Designing a minibinder against an Oenococcus acetyltransferase

The binder covers a surface of helices, loops and a stretch of strand on a putative acetyltransferase from Oenococcus. Every structure and every effect on binding described here comes from computation, not experiment.

Target: MLQIRFLNENDFDQYRQVRLAALLSDPNAFGSTYGEESHYPAQHFEDRLQNNNGRFIVGAFMGSDLICIAALRRLSNQKEQHKAELVSVYCLPEYRHQGIARKTIQFCIDRARQAEGLRQILLAVSAHNQQAISLYRSLGFTKYGTEPDSLFDGKRYFDEDLMILMLKKD

Starting design, 83 residues: MTISIDSSDEELVDAAREVLERDGFDAADLKFVVEQHDAAVVGSDDIAAAFTFRFRDKGRLRILILNLRKDGSVTQPTPLKPN

Each round edits the binder and compares the variant with the working design, the best so far.

Round 1. Q: Does Asn67→Asp show enhanced predicted affinity over the starting design? A: No, comparable, so Asn67 stays. On the binder's third strand, both residues touch and hydrogen-bond to target Tyr34. Their similar shapes probably make them interchangeable.

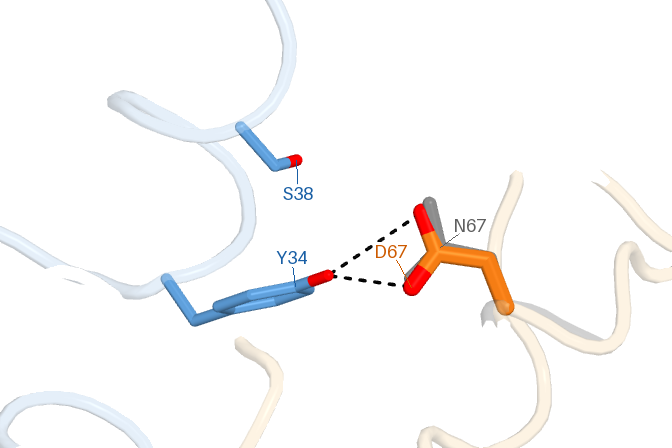
Asn67→Asp near target Tyr34 and Ser38, with the old side chain gray, the new one orange and target residues blue. Here and below, any dashes link polar atoms that lie close in one sampled model; the discussion ignores those that don't recur across predictions.

Round 2. Q: Does Ile65→Thr impair predicted binding? A: Yes, severely, and it is dropped. This third-strand isoleucine lies against target Leu20 and Tyr34, whereas threonine reaches only Tyr34. The smaller, more polar side chain probably leaves a hydrophobic patch poorly covered.

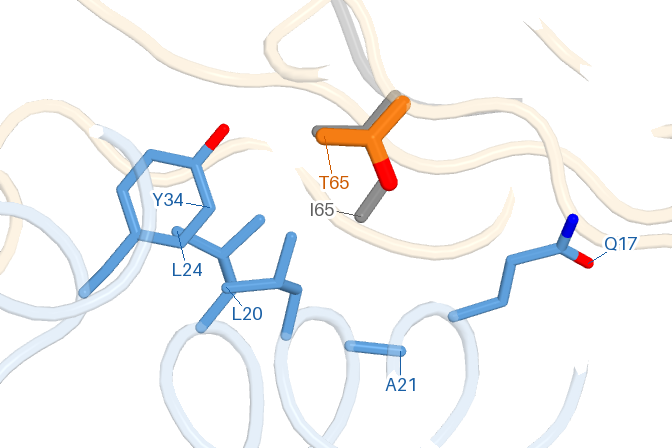
Ile65→Thr with target Leu20, Leu24 and Tyr34.

Round 3. Q: Would Arg60→Leu, Leu61→Lys and Ile65→Ser together hurt the modelled grip? A: Yes, greatly, and they are discarded. The variant cannot be placed reliably. These third-strand edits remove Arg60's salt bridge to target Asp65, Leu61's packing against Leu92 and Ile65's hydrophobic bulk. The last echoes round 2, but blame cannot be apportioned.

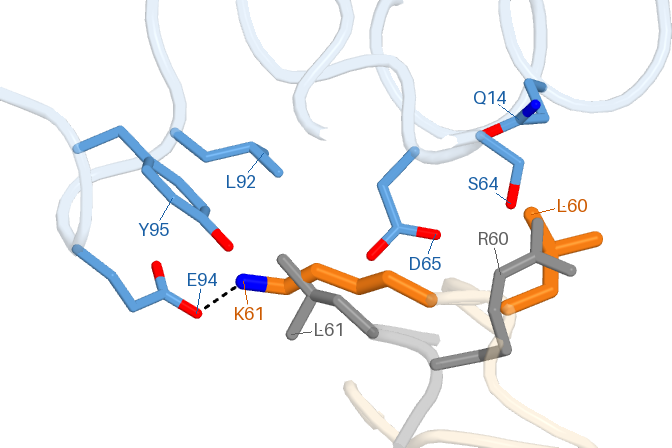
Arg60→Leu and Leu61→Lys near target Ser64, Asp65 and Leu92.

Round 4. Q: Is a variant with Ala40→Glu, Val41→Ala and Thr78→Leu worth synthesizing for tighter binding? A: Likely yes: predicted binding improves, and it becomes the working design. All three sit in loops. Glu40 adds a salt bridge to target Lys155, which Ala40 merely touched, while Ala41 gives up most of valine's contact with Leu24 and Pro27. Leu78 settles against Arg16, Gln17 and Leu20, where threonine hardly reached. Charge pairing and added packing are both plausible causes, but neither is isolated.

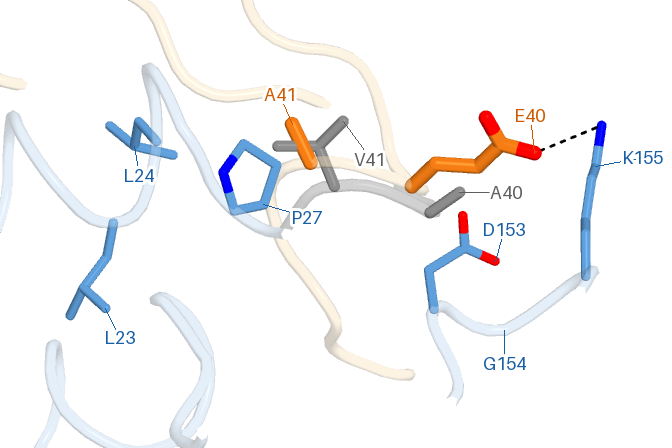
Ala40→Glu and Val41→Ala near target Leu24, Pro27 and Lys155.

Round 5. Q: Does Val33→Ala enhance predicted affinity over the working design? A: No, it is comparable, and valine stays. Either residue on the first strand only grazes target Glu94, so there seems little to lose.

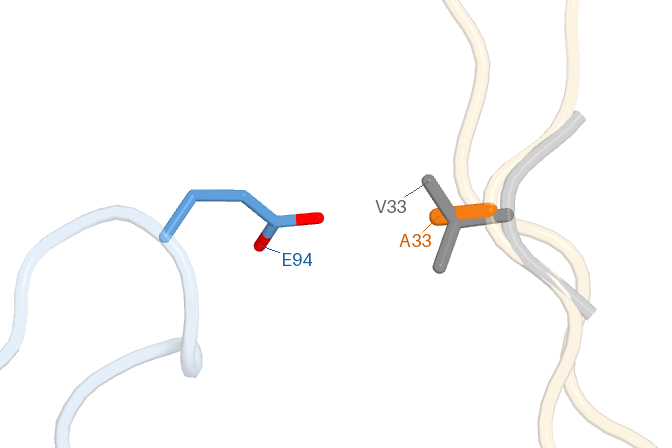
Val33→Ala beside target Glu94.

Round 6. Q: Does Val42→Thr impair modelled binding? A: No, it improves binding and joins the working design. This loop residue keeps its contact with target Tyr34 and its backbone hydrogen bond to Gly35, and now touches Leu24. Elsewhere, binder Ile47 meets Tyr34 and binder Leu80 meets Gln17. Threonine has valine's compact, branched shape, so a subtle reseating may be responsible; the contacts show no role for its hydroxyl.

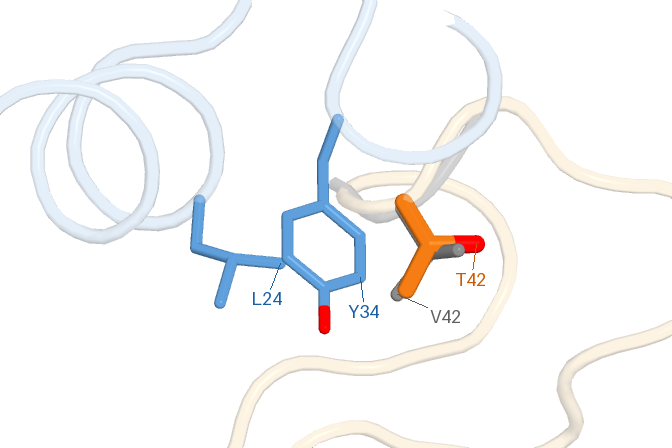
Val42→Thr with target Leu24 and Tyr34.

Round 7. Q: Would Ala50→Ile, Leu61→Asn and Ile63→Phe weaken the predicted grip? A: Yes, drastically, so none is kept. No dependable complex emerges. Previously, second-strand Ala50 touched target Leu24, while on the third strand Leu61 met Asp65 and Ile63 lay against Gln17, Val18 and Ala21. Added bulk at 50 or 63 may crowd the interface, though the edits are not separated here.

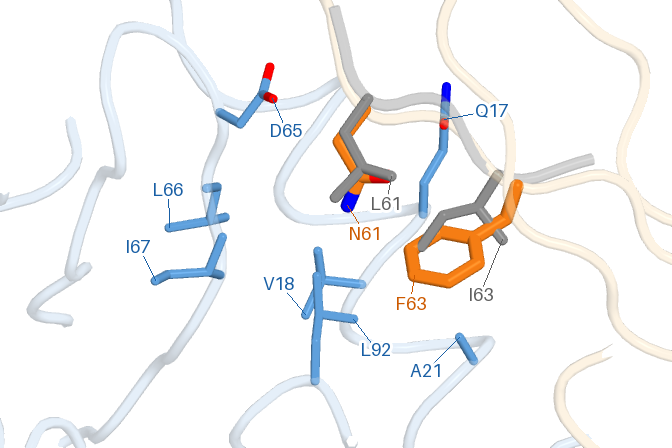
Leu61→Asn and Ile63→Phe near target Gln17, Val18, Ala21 and Asp65.

Round 8. Q: Is Gly43→Leu with Arg62→Tyr and Ile63→Leu worth making? A: No, it is predicted to bind far worse and is set aside. Loop residue 43, formerly just brushing target Thr33, now touches Tyr34, and third-strand residue 62 stays marginal to Gln17. Leu63 keeps Gln17 and Val18 but loses Ala21, and binder His37 lets go of Leu24. Lost glycine flexibility or altered strand packing could each contribute.

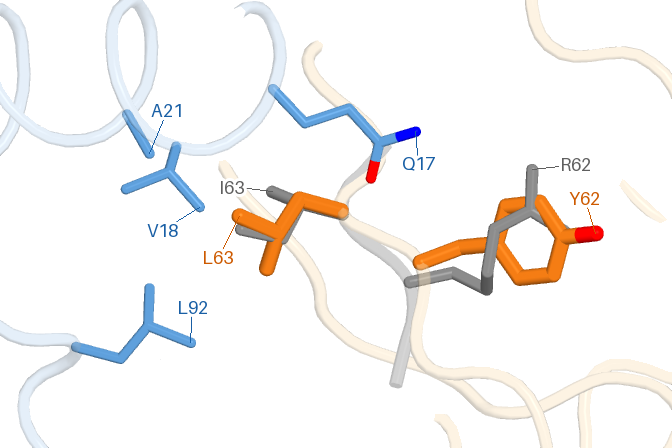
Arg62→Tyr and Ile63→Leu near target Gln17, Val18 and Ala21.

Round 9. Q: Do Arg56→Met, Ile65→Glu and Leu78→Phe enhance computed affinity? A: No, it is greatly diminished, and the working design stands. On the second strand, methionine forfeits arginine's salt bridge to target Asp65 and hydrogen bond to Tyr95. Glu65 pairs with target Arg16 but abandons Leu20 and Tyr34, while Phe78 keeps Arg16 and trades Gln17 for target Ala42. The new salt bridge apparently cannot offset the combined losses.

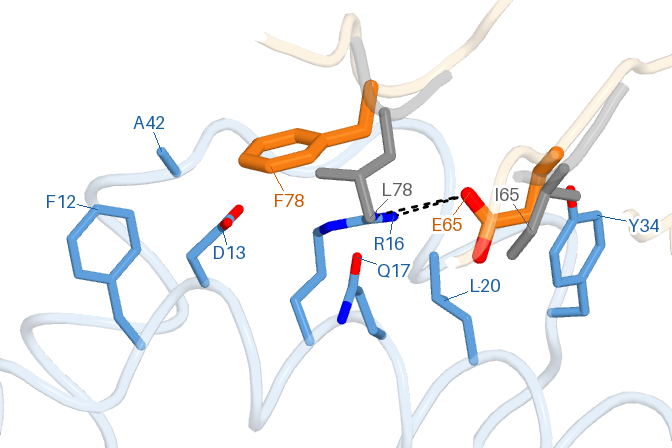
Ile65→Glu and Leu78→Phe near target Arg16, Gln17, Leu20, Tyr34 and Ala42.

Round 10. Q: Does Thr42→Leu impair predicted binding? A: Yes, binding is impaired, and threonine stays. Leucine preserves the backbone bond to target Gly35 but loses the packing against Leu24 and Tyr34, and binder His37 also leaves Leu24. Shape seems to matter more here than hydrophobicity.

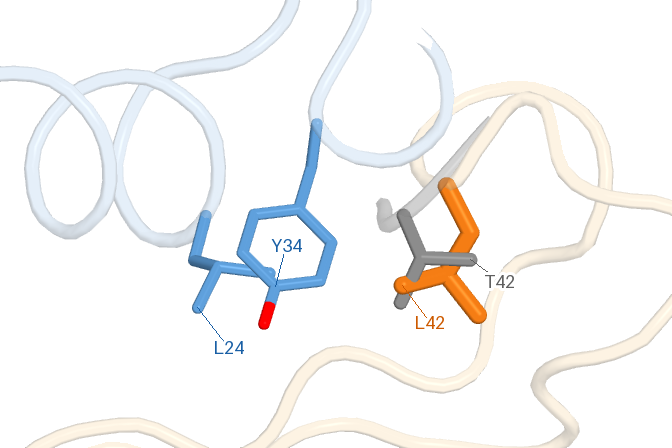
Thr42→Leu with target Leu24 and Tyr34.

Round 11. Q: Would Thr42→Tyr hurt the modelled grip? A: Yes, considerably, and it is dropped. Tyrosine retains target Leu24, Tyr34 and Gly35 and adds a backbone hydrogen bond to Thr33, although binder Glu40 loses its packing against Lys155. These contacts hardly explain so large a decline; the ring may be too bulky for this loop position.

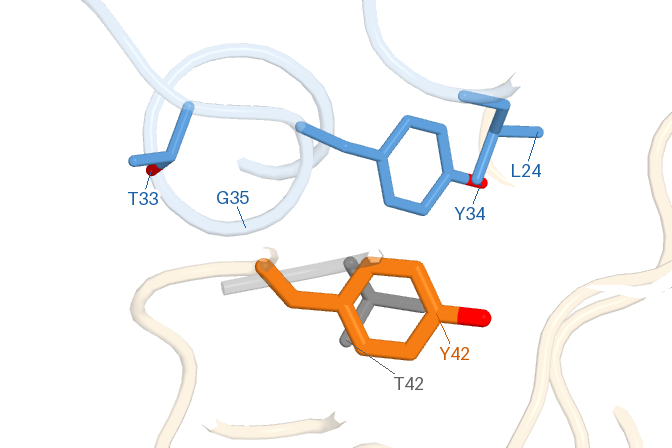
Thr42→Tyr with target Leu24, Thr33, Tyr34 and Gly35.

Round 12. Q: Does a variant with His37→Ser, Thr42→Tyr and Ile63→Leu merit synthesis? A: No, it is expected to bind much worse and is discarded. Its placement is uncertain, so only the old contacts are informative. First-strand His37 touched target Leu24 and hydrogen-bonded to its backbone, a reach serine probably lacks. Tyr42 is already costly alone, so the shares of Ser37 and Leu63 remain unknown.

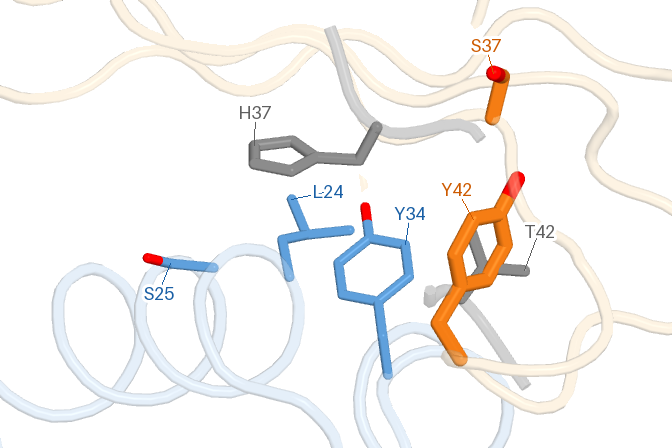
His37→Ser and Thr42→Tyr near target Leu24, Ser25 and Tyr34.

Round 13. Q: Does Ala50→Gln show enhanced predicted affinity? A: No, sharply diminished, and alanine stays. This edit alone leaves the binder without a trustworthy position on the target. Alanine's methyl rests against target Leu24, suggesting little room for a longer, polar side chain.

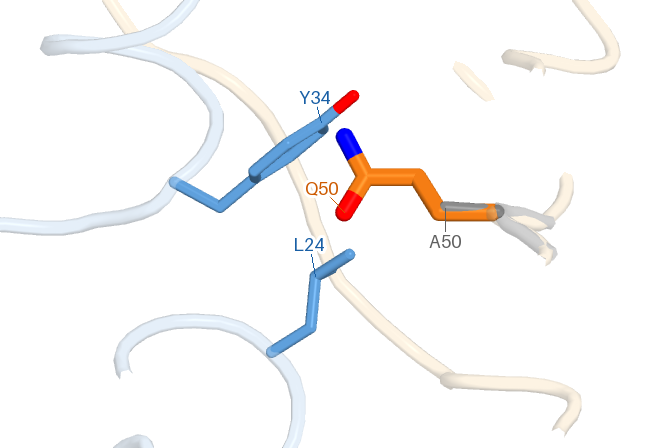
Ala50→Gln, laid onto the earlier design's pose, with target Leu24 and Tyr34.

Round 14. Q: Does Asn67→Asp impair predicted binding in the present working design? A: No, binding is left intact, and without a gain the edit is not adopted. As in round 1, both residues touch and hydrogen-bond to target Tyr34, which seems to accept amide or carboxylate.

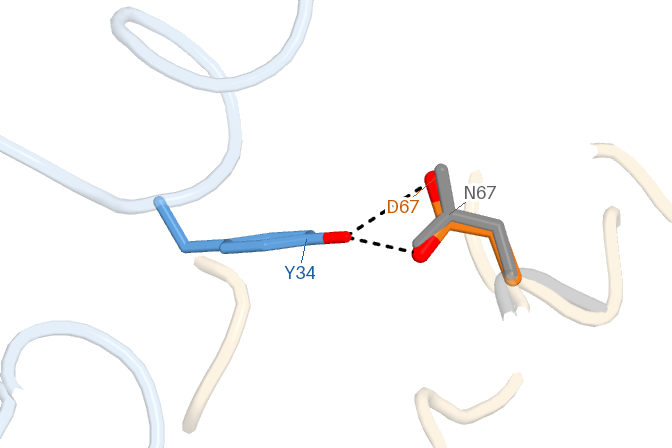
Asn67→Asp beside target Tyr34.

Round 15. Q: Would Val33→Ile loosen the binder's grip? A: No, modelled binding holds steady, and valine remains. Isoleucine makes real contact with target Glu94, which valine only skims. Together with round 5, this suggests a peripheral position where extra contact earns little.

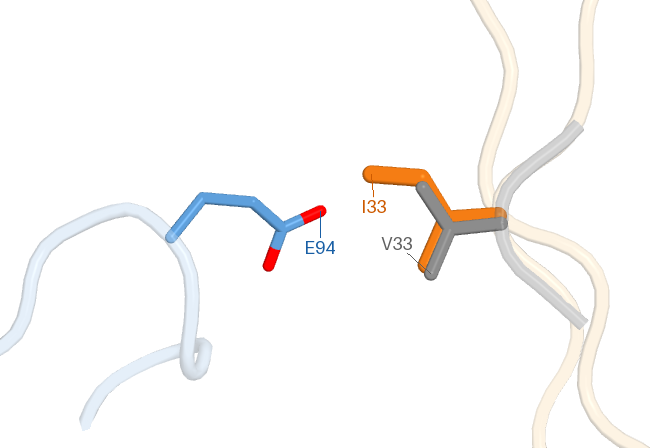
Val33→Ile beside target Glu94.

Round 16. Q: Is Ala50→Ile worth synthesizing for tighter binding? A: No, predicted binding is far worse, and it is not kept. Isoleucine adds target Tyr34 to alanine's contact with Leu24, but binder Thr42 loses Leu24, Ile47 loses Tyr34 and Ile63 loses Val18. Since glutamine is also costly, size is the likely problem, with the larger residue displacing its neighbours.

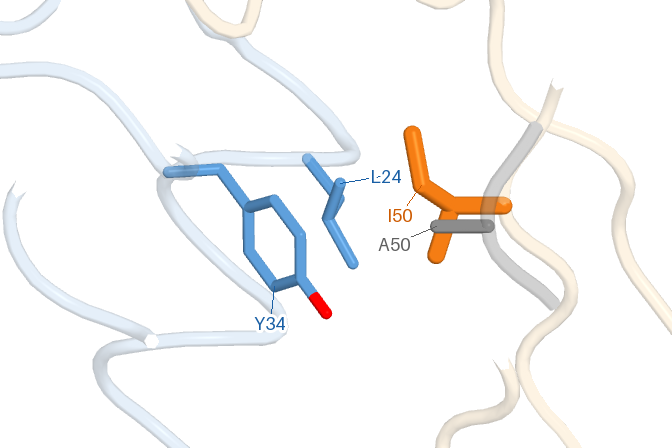
Ala50→Ile with target Leu24 and Tyr34.

The best design overall comes from round 6 and carries Ala40→Glu, Val41→Ala, Val42→Thr and Thr78→Leu. It is predicted to bind far better than the start, with a confidently modelled interface.

Final design: MTISIDSSDEELVDAAREVLERDGFDAADLKFVVEQHDAEATGSDDIAAAFTFRFRDKGRLRILILNLRKDGSVTQPLPLKPN

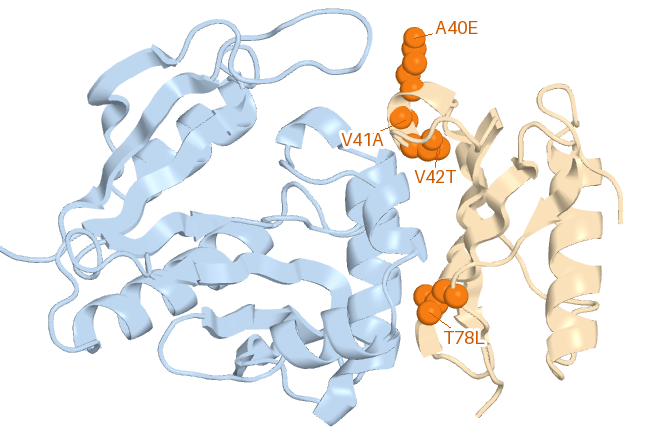
The final complex, with the target pale blue, the binder pale orange and side chains that differ from the start as orange spheres.

What does this target want? The predictions favor close-fitting cover of its Leu20, Leu24 and Tyr34. On the binder, that means hydrophobic isoleucine at 65, small alanine at 50 and a compact, branched residue at 42, where threonine does best among those tried. Position 67 hydrogen-bonds to Tyr34 with either asparagine or aspartate, and position 33 accepts alanine, valine or isoleucine.

Around this centre, the favored design pairs binder Glu40 with target Lys155, Arg54 with Glu94 and Arg56 with Asp65. Binder His37 holds target Leu24, while Ile63 and Leu78 lie along the helix bearing Gln17. None of these is tested alone, so their individual worth is less certain.

The predictions argue against larger side chains at 42 or 50, against smaller or polar ones at 65, and against trusting a new contact that comes at the expense of existing packing.